Q: The target is a phasin protein from Spirosoma endophyticum: MDTTLNSIHMKNVRVGNHPFMDQSLIAKINSANVALQQLQPINGPTALIVSYVQIKTFCLDLLQANPDNPSFIQAFDMLNEANWKIASPMLDFYESKRVKSYQEAFSQLKATTQAAVTVLTQ

The starting minibinder is: EVSKFLRSKEGGRKLFRVFAESTIEEIQKLLESINYESKEEYFSIMKDILIRLLGSGNIDVFEQLLKIYKEERS

The two are predicted to dock like this:
């Protein structure tokens, strides 16, 4: 029942477990996410993909520096899963098939990216 | 199987940067290296690679492979 509390207590005893490089990456991720959330479907799929990949790259750098951090694992996996669930409708748009599917995929990728960034800071 | 790896979390972590820097020639060699059981498997794997290239931000190679995919499916 209190395994989570014991984990938190042991972690708090180990002071200095957040190096400045991690804080710098987290700041870059937050800044890039602000820019991504301002994108609209009229800006095109390329602008969204470039911004999403930038955030994904920073998240991977953070995970590689902290490979056992469960929040960093979860955040990167959420972004990677979005690649499959949302990139297929984006592929359909590159084939010029449906505007409605594109607008939905655009919105869903922004929402998934925001959710991953939120997970990262918890 | 190759499709299983392409869709997996492990595949995503390993391929993200590799596909970001891949050339069209390297992607075509990868496609040639696979032993396909059917034409539908071939096109399924091409689509999986297209999705991974897009997710890696390699737009130039993505667009080139998409052109090949459309031509070969027609």
């Amino acid at each position: 029942m209190d395994t989570t509390l014991n984990s938190i207590h042991m972690k708090n005893v180990r002071v200095g477990n957040h190096p400045f490089m991690d804080q710098s990456l987290i700041a870059k991720i937050n800044s890039a996410n602000v820019a991504l959330q301002q994108l609209q479907p009229i800006n095109g799929p390329t602008a969204l993909i470039v911004s999403y990949v930038q955030i994904k790259t920073f998240c991977l750098d953070l995970l590689q520096a902290n490979p056992d951090n469960p929040s960093f694992i979860q955040a990167f996996d959420m972004l990677n899963e979005a690649n499959w669930k949302i990139a297929s409708p984006m592929l359909d748009f590159y084939e010029s098939k449906r505007v409605k599917s594109y607008q939905e995929a655009f919105s869903q990728l922004k929402a998934t990216t925001q959710a991953a960034v939120t997970v990262l800071t918890q | 199987e190759v499709s299983k790896f392409l869709r997996s979390k492990e595949g995503g972590r390993k391929l993200f940067r590799v596909f970001a820097e891949s050339t069209i020639e390297e992607i075509q060699k990868l496609l040639e290296s696979i032993n396909y059981e059917s034409k539908e498997e071939y096109f399924s794997i091409m689509k999986d690679i297209l999705i991974r290239l897009l997710g890696s931000g390699n737009i130039d190679v993505f667009e080139q492979l998409l052109k090949i995919y459309k031509e070969e499916r027609s």

A: All structures and changes in binding described here are predictions, not measurements.

Q: The first candidate is R17Q. In helix 2 of the binder, Arg17 lies against the target's Leu60, forms a salt bridge with Asp61 and hydrogen-bonds to Gln64. What happens?

A: Affinity is expected to stay about the same, so the parent sequence stands. Gln17 keeps only the Leu60 contact, while the binder's Gly12 gains a backbone hydrogen bond to the target's Asn80. The lost polar contacts may be dispensable, or offset by that gain.

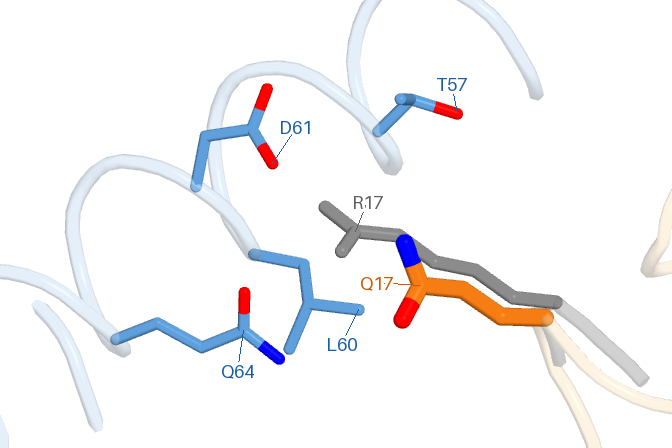
R17Q near the target's Leu60, Asp61 and Gln64, with the old side chain gray, the new one orange and target residues blue. Throughout, dashed lines are the polar contacts of just the one model drawn; the text follows the consensus of the predictions, so the two can differ.

Q: What about G55Q, in helix 4, where the glycine backbone hydrogen-bonds to the target's Asn83?

A: It is expected to hurt. Gln55 loses that bond and only grazes its target neighbors, and the binder's Ile51 also loses contact with Asn83. Glycine probably permits a close approach that a longer side chain obstructs.

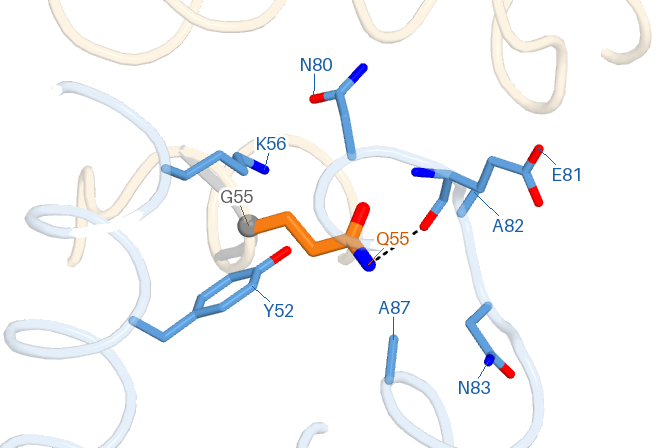
G55Q among the target's Tyr52, Lys56, Asn80 and Asn83.

Q: R17S+D48S shortens Arg17, beside the target's Leu60, Asp61 and Gln64, and helix 4's Asp48, which rests against the target's Trp84. Does that matter?

A: Little change is predicted. The serines merely brush Leu60 and Trp84, Gly12 again bonds to Asn80, and the binder's Lys9 moves from the target's Asp77 to Glu81. Neither original side chain appears essential.

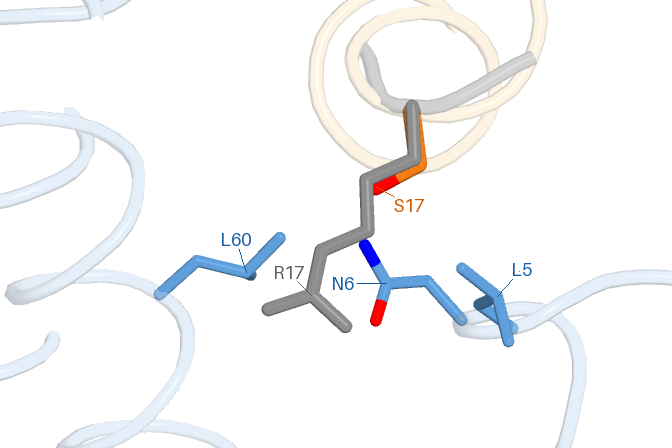
R17S near the target's Leu5, Asn6 and Leu60.

Q: In R7M+E63A, helix 1's Arg7 starts against the target's Trp84, and helix 5's Glu63 just reaches its Tyr94. How does this fare?

A: The pair is computed to be unfavorable. Met7 still meets Trp84, while Ala63 has no lasting contact. Arginine's charge may suit the aromatic ring, but the contacts do not explain the loss or single out either substitution.

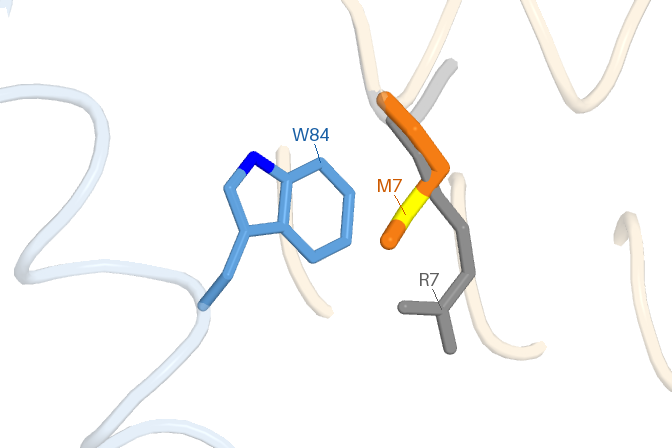
R7M beside the target's Trp84.

Q: And R17I+K47R? Arg17 has its contacts with Leu60, Asp61 and Gln64, and helix 4's Lys47 leans on the target's Leu91.

A: The result is computed to be neutral. Ile17 retains only Leu60, while Arg47 keeps Leu91 and adds a hydrogen bond to the target's Ser88. Position 17 again looks tolerant.

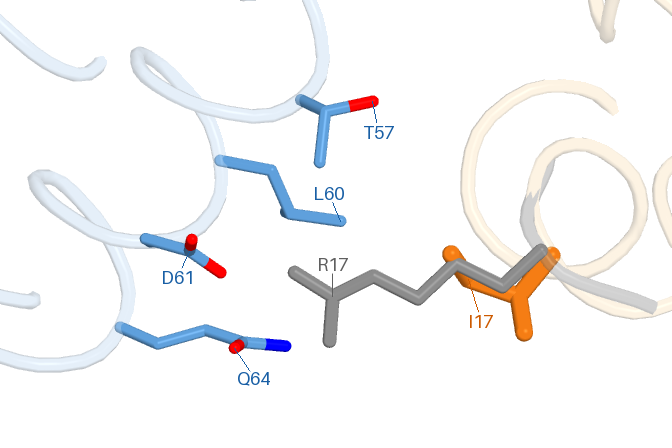
R17I near the target's Leu60, Asp61 and Gln64.

Q: R13D+F16M alters helix 2. Arg13 contacts the target's Phe76 and pairs with Asp77, while Phe16 covers its Val53, Lys56, Thr57 and Leu60. What is predicted?

A: This is expected to reduce affinity. Asp13 loses the salt bridge, and Met16 touches Lys56, Thr57 and Phe76. Putting a negative charge near Asp77 is a plausible cause, though methionine may contribute.

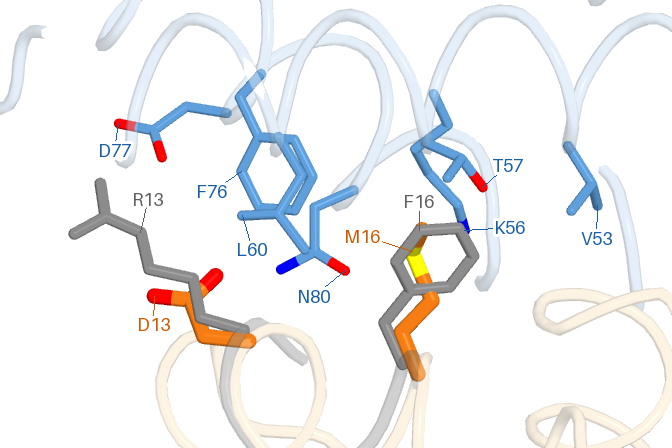
R13D+F16M near the target's Lys56, Thr57, Phe76 and Asp77.

Q: What does F16H do at that same patch of Val53, Lys56, Thr57 and Leu60?

A: It is expected to enhance affinity, and becomes the parent sequence. His16 gives up Val53, stays against Lys56 and Leu60, and hydrogen-bonds to Thr57. A ring with polar nitrogens seems to suit this partly polar surface.

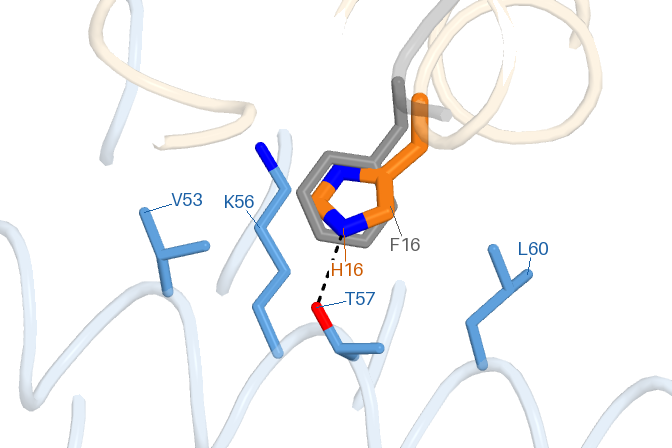
F16H with the target's Val53, Lys56, Thr57 and Leu60.

Q: Next is K9P+R17K, both in helix 2. Lys9 touches the target's Asp77, and Arg17 now has only its salt bridge to Asp61. What follows?

A: The pair is predicted to stabilize the complex and is carried forward. Pro9 skims Asp77 and Asn80, while Lys17 engages Leu60, Asp61 and Gln64. The binder's Leu54, Ile59 and Lys70 gain contacts with the target's Met90, Ile49 and Glu95, respectively. Proline may steady the start of the helix, or lysine may fit better; their effects cannot be separated.

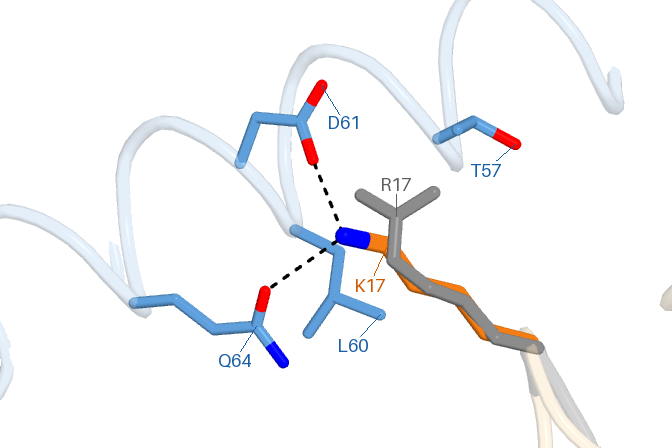
R17K near the target's Leu60, Asp61 and Gln64.

Q: Helix 4's Arg52 lies against the target's Trp84 and hydrogen-bonds to Asn80, but sits near the like charge of Lys56. How about R52W?

A: It is predicted to destabilize the complex greatly. Trp52 keeps only Trp84, and the binder's Ile51 loses a backbone bond to Asn83. The bulky ring probably disturbs the seating of helix 4, outweighing any relief from repulsion.

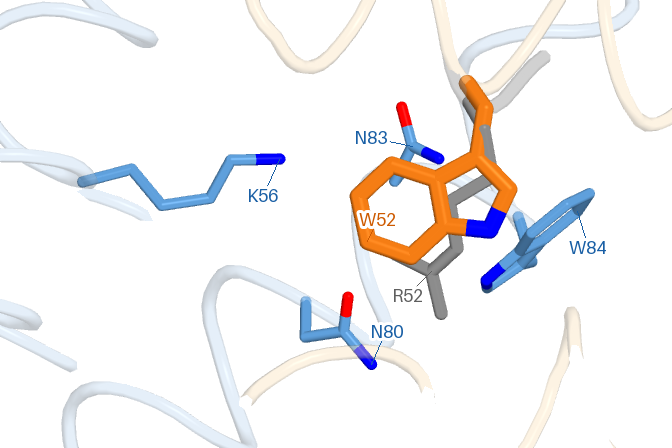
R52W among the target's Lys56, Asn80, Asn83 and Trp84.

Q: What of E26Q, in helix 3, where Glu26 has no persistent target contact?

A: No real change in affinity is expected. Gln26 makes no steady contact either, so this charge seems unimportant to the interface.

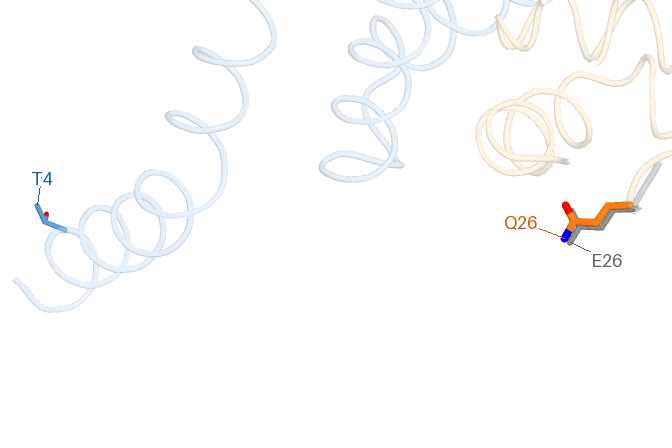
E26Q with the target's Thr4.

Q: And K70R, where helix 5's Lys70 rests against the target's Glu95?

A: It is expected neither to help nor to hurt. Arg70 preserves both the charge and the contact, apparently adding nothing.

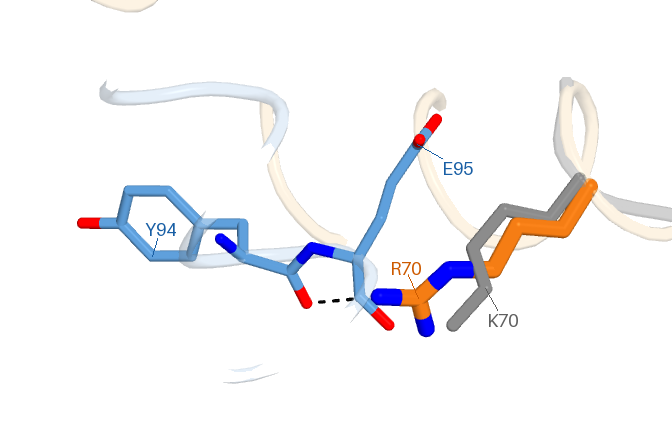
K70R near the target's Tyr94 and Glu95.

Q: K17R+L54F replaces Lys17, which meets Leu60, Asp61 and Gln64, and helix 4's Leu54, which nestles against the target's Ile49, Met90 and Tyr94. What results?

A: This is computed to be strongly unfavorable, and the binder cannot be placed reliably, so its new contacts are unknown. Since earlier designs accommodate Arg17, suspicion falls on Phe54 crowding its hydrophobic site.

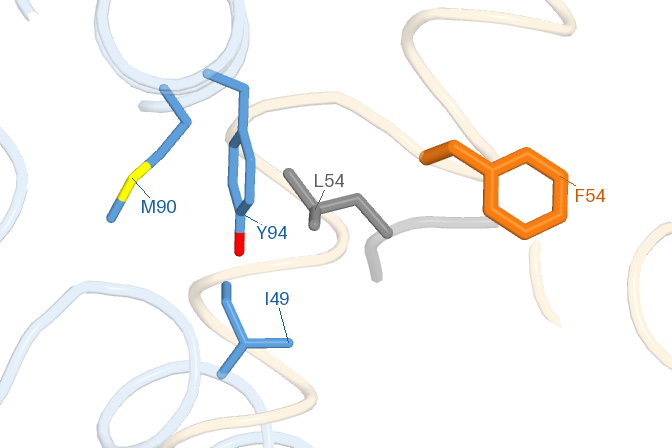
L54F, overlaid on the parent's pose, near the target's Ile49, Met90 and Tyr94.

Q: L15W+L30H changes leucines in helices 2 and 3, neither in steady contact with the target. Is there an effect?

A: A large reduction in affinity is expected. Neither replacement gains a steady contact, so the interface offers no explanation. The leucines may support the binder's own fold.

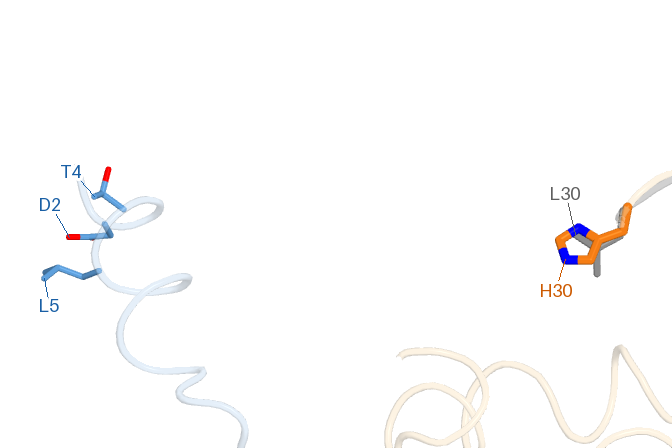
L30H with the target's Asp2, Thr4 and Leu5.

Q: In L6M+L54A, helix 1's Leu6 only brushes the target's Trp84, while Leu54 meets Ile49, Met90 and Tyr94. How does it do?

A: It is expected to hurt badly. Met6 still skims Trp84, but Ala54 makes only glancing contacts and the binder shifts. Its Lys47, Ile51 and Ile59 lose the target's Leu91, Ala87 and Ile49, respectively. Alanine probably leaves the hydrophobic site underfilled, though Met6 cannot be excluded.

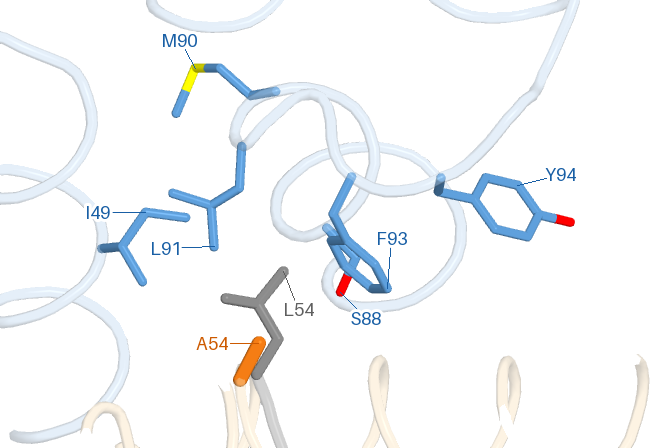
L54A near the target's Ile49, Met90, Leu91 and Tyr94.

Q: What about R7K+L54F, with Arg7 against Trp84 and Leu54 against Ile49, Met90 and Tyr94?

A: The complex is predicted to be greatly destabilized. Lys7 keeps Trp84, but Phe54 sits against the target's Thr46 and Val50 instead. In helix 5, Ile59 loses Ile49, and Phe62 loses Leu91 and Tyr94. With both Phe54 candidates faring poorly, a ring too bulky for leucine's place is the likely explanation.

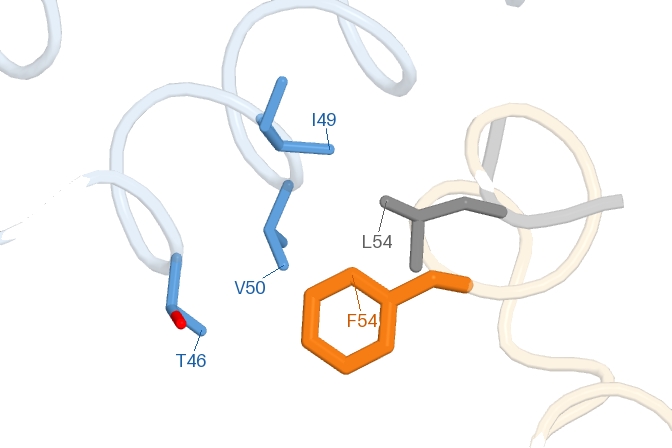
L54F near the target's Thr46, Ile49 and Val50.

Q: K70A trims the lysine that touches the target's Glu95. What happens?

A: Predicted affinity is essentially unchanged, although Ala70 scarcely reaches Glu95 and the binder's Leu54 and Ile59 lose Met90 and Ile49, respectively. Together with K70R, this suggests position 70 contributes little.

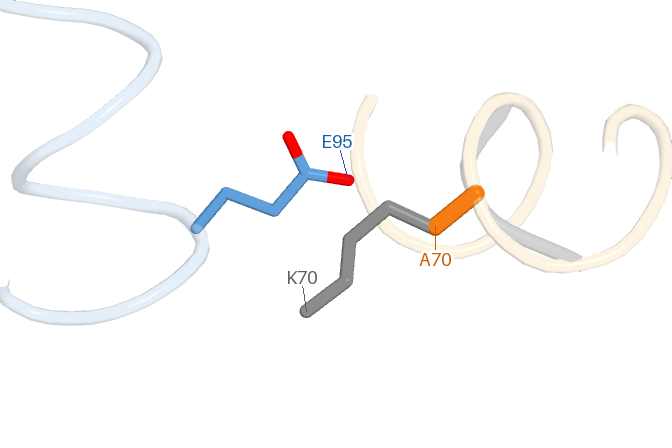
K70A beside the target's Glu95.

Q: S8P+G57A changes two loops. Ser8 lightly touches the target's Asn80, and Gly57 its Ile49 and Val53. What is the outcome?

A: It is expected to reduce affinity sharply, and no dependable binding arrangement emerges. Both substitutions restrict the backbone and may distort the turns between helices, but either could be responsible.

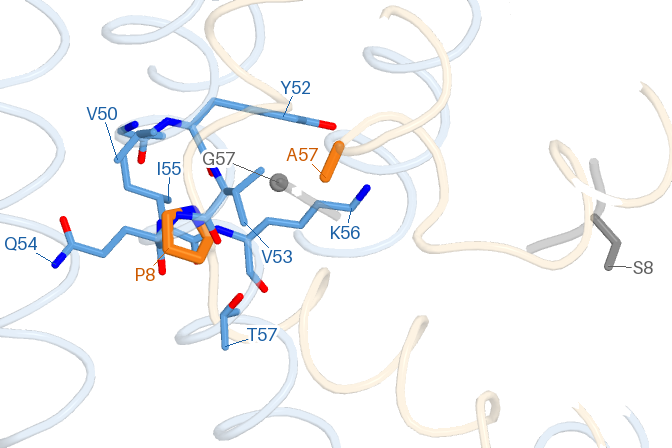
S8P+G57A, overlaid on the parent's pose, with the target's stretch from Val50 to Thr57.

Q: In D48L+R52Q, both original residues touch the target's Trp84, and Arg52 also bonds to Asn80 while sitting near Lys56. How does this compare?

A: It is computed to be favorable and becomes the parent sequence. Leu48 and Gln52 both lie against Trp84, and the Asn80 bond is gone. The binder's Arg7 gains a salt bridge with the target's Glu81, and Ile51 reaches Leu91. Leucine plausibly suits the ring better than aspartate, while glutamine removes repulsion without tryptophan's bulk, but neither is assessed alone.

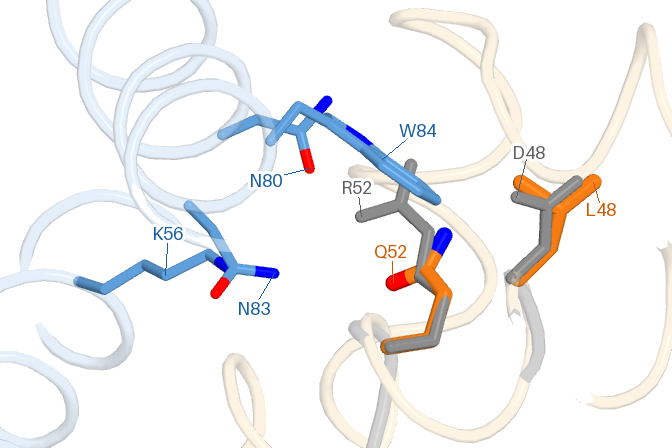
D48L+R52Q among the target's Lys56, Asn80, Asn83 and Trp84.

Q: And L6Y+L54A, with Leu6 grazing Trp84 and Leu54 against Ile49, Met90 and Tyr94?

A: That is expected to hurt severely, with no trustworthy placement of the binder. Tyr6 may contribute, but every candidate replacing Leu54 fares much worse, suggesting that leucine's size and shape matter.

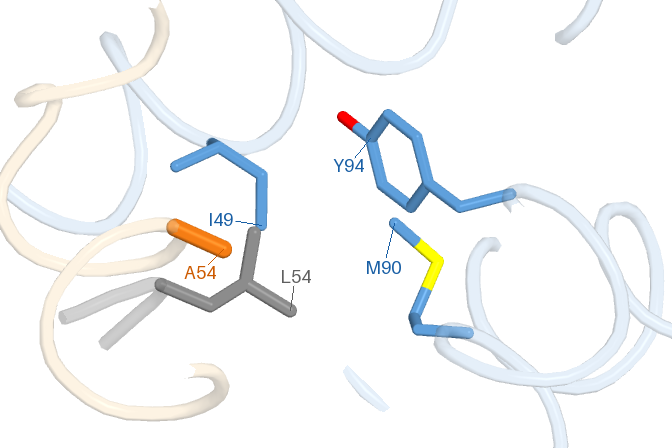
L54A, overlaid on the parent's pose, near the target's Ile49, Met90 and Tyr94.

Q: Which design is best overall?

A: The one carrying K9P+F16H+R17K+D48L+R52Q. Its interface is confidently modelled, and its predicted affinity is much better than that of the start.

Its sequence is: EVSKFLRSPEGGRKLHKVFAESTIEEIQKLLESINYESKEEYFSIMKLILIQLLGSGNIDVFEQLLKIYKEERS

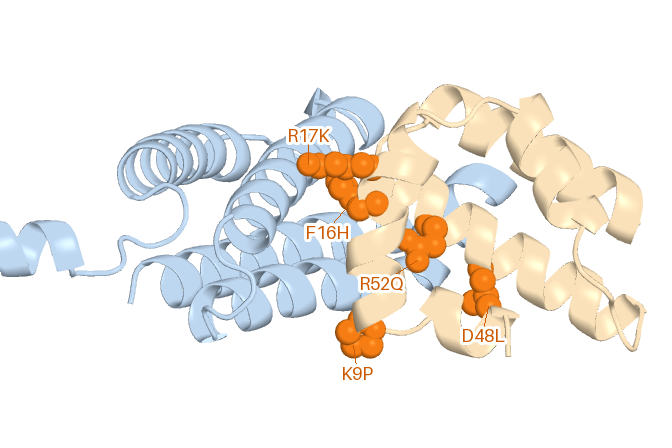
The final complex, with the target pale blue, the binder pale orange and side chains that differ from the start as orange spheres.

Q: What does this target want from a binder?

A: The predictions favor hydrophobic side chains at binder positions 51, 54, 59 and 62, covering the target's Ile49, Ala87, Met90, Leu91 and Tyr94. Leu54 looks especially sensitive, although it is never changed alone. Around the target's Trp84, they favor Leu48 with a neutral Gln52, alongside Arg7 reaching Glu81, and glycine at nearby position 55.

On helix 2, they favor histidine at 16 to bond with the target's Thr57 and a positive residue at 13 facing Asp77. Pro9 and Lys17 are favored as a pair, though position 17 otherwise looks tolerant, as do 26 and 70.

They argue against a large ring at 52, alanine or phenylalanine at 54, and a long side chain at 55. Less certainly, they also disfavor an acid at 13, stiffening the loops at 8 and 57, and replacing Leu15 and Leu30.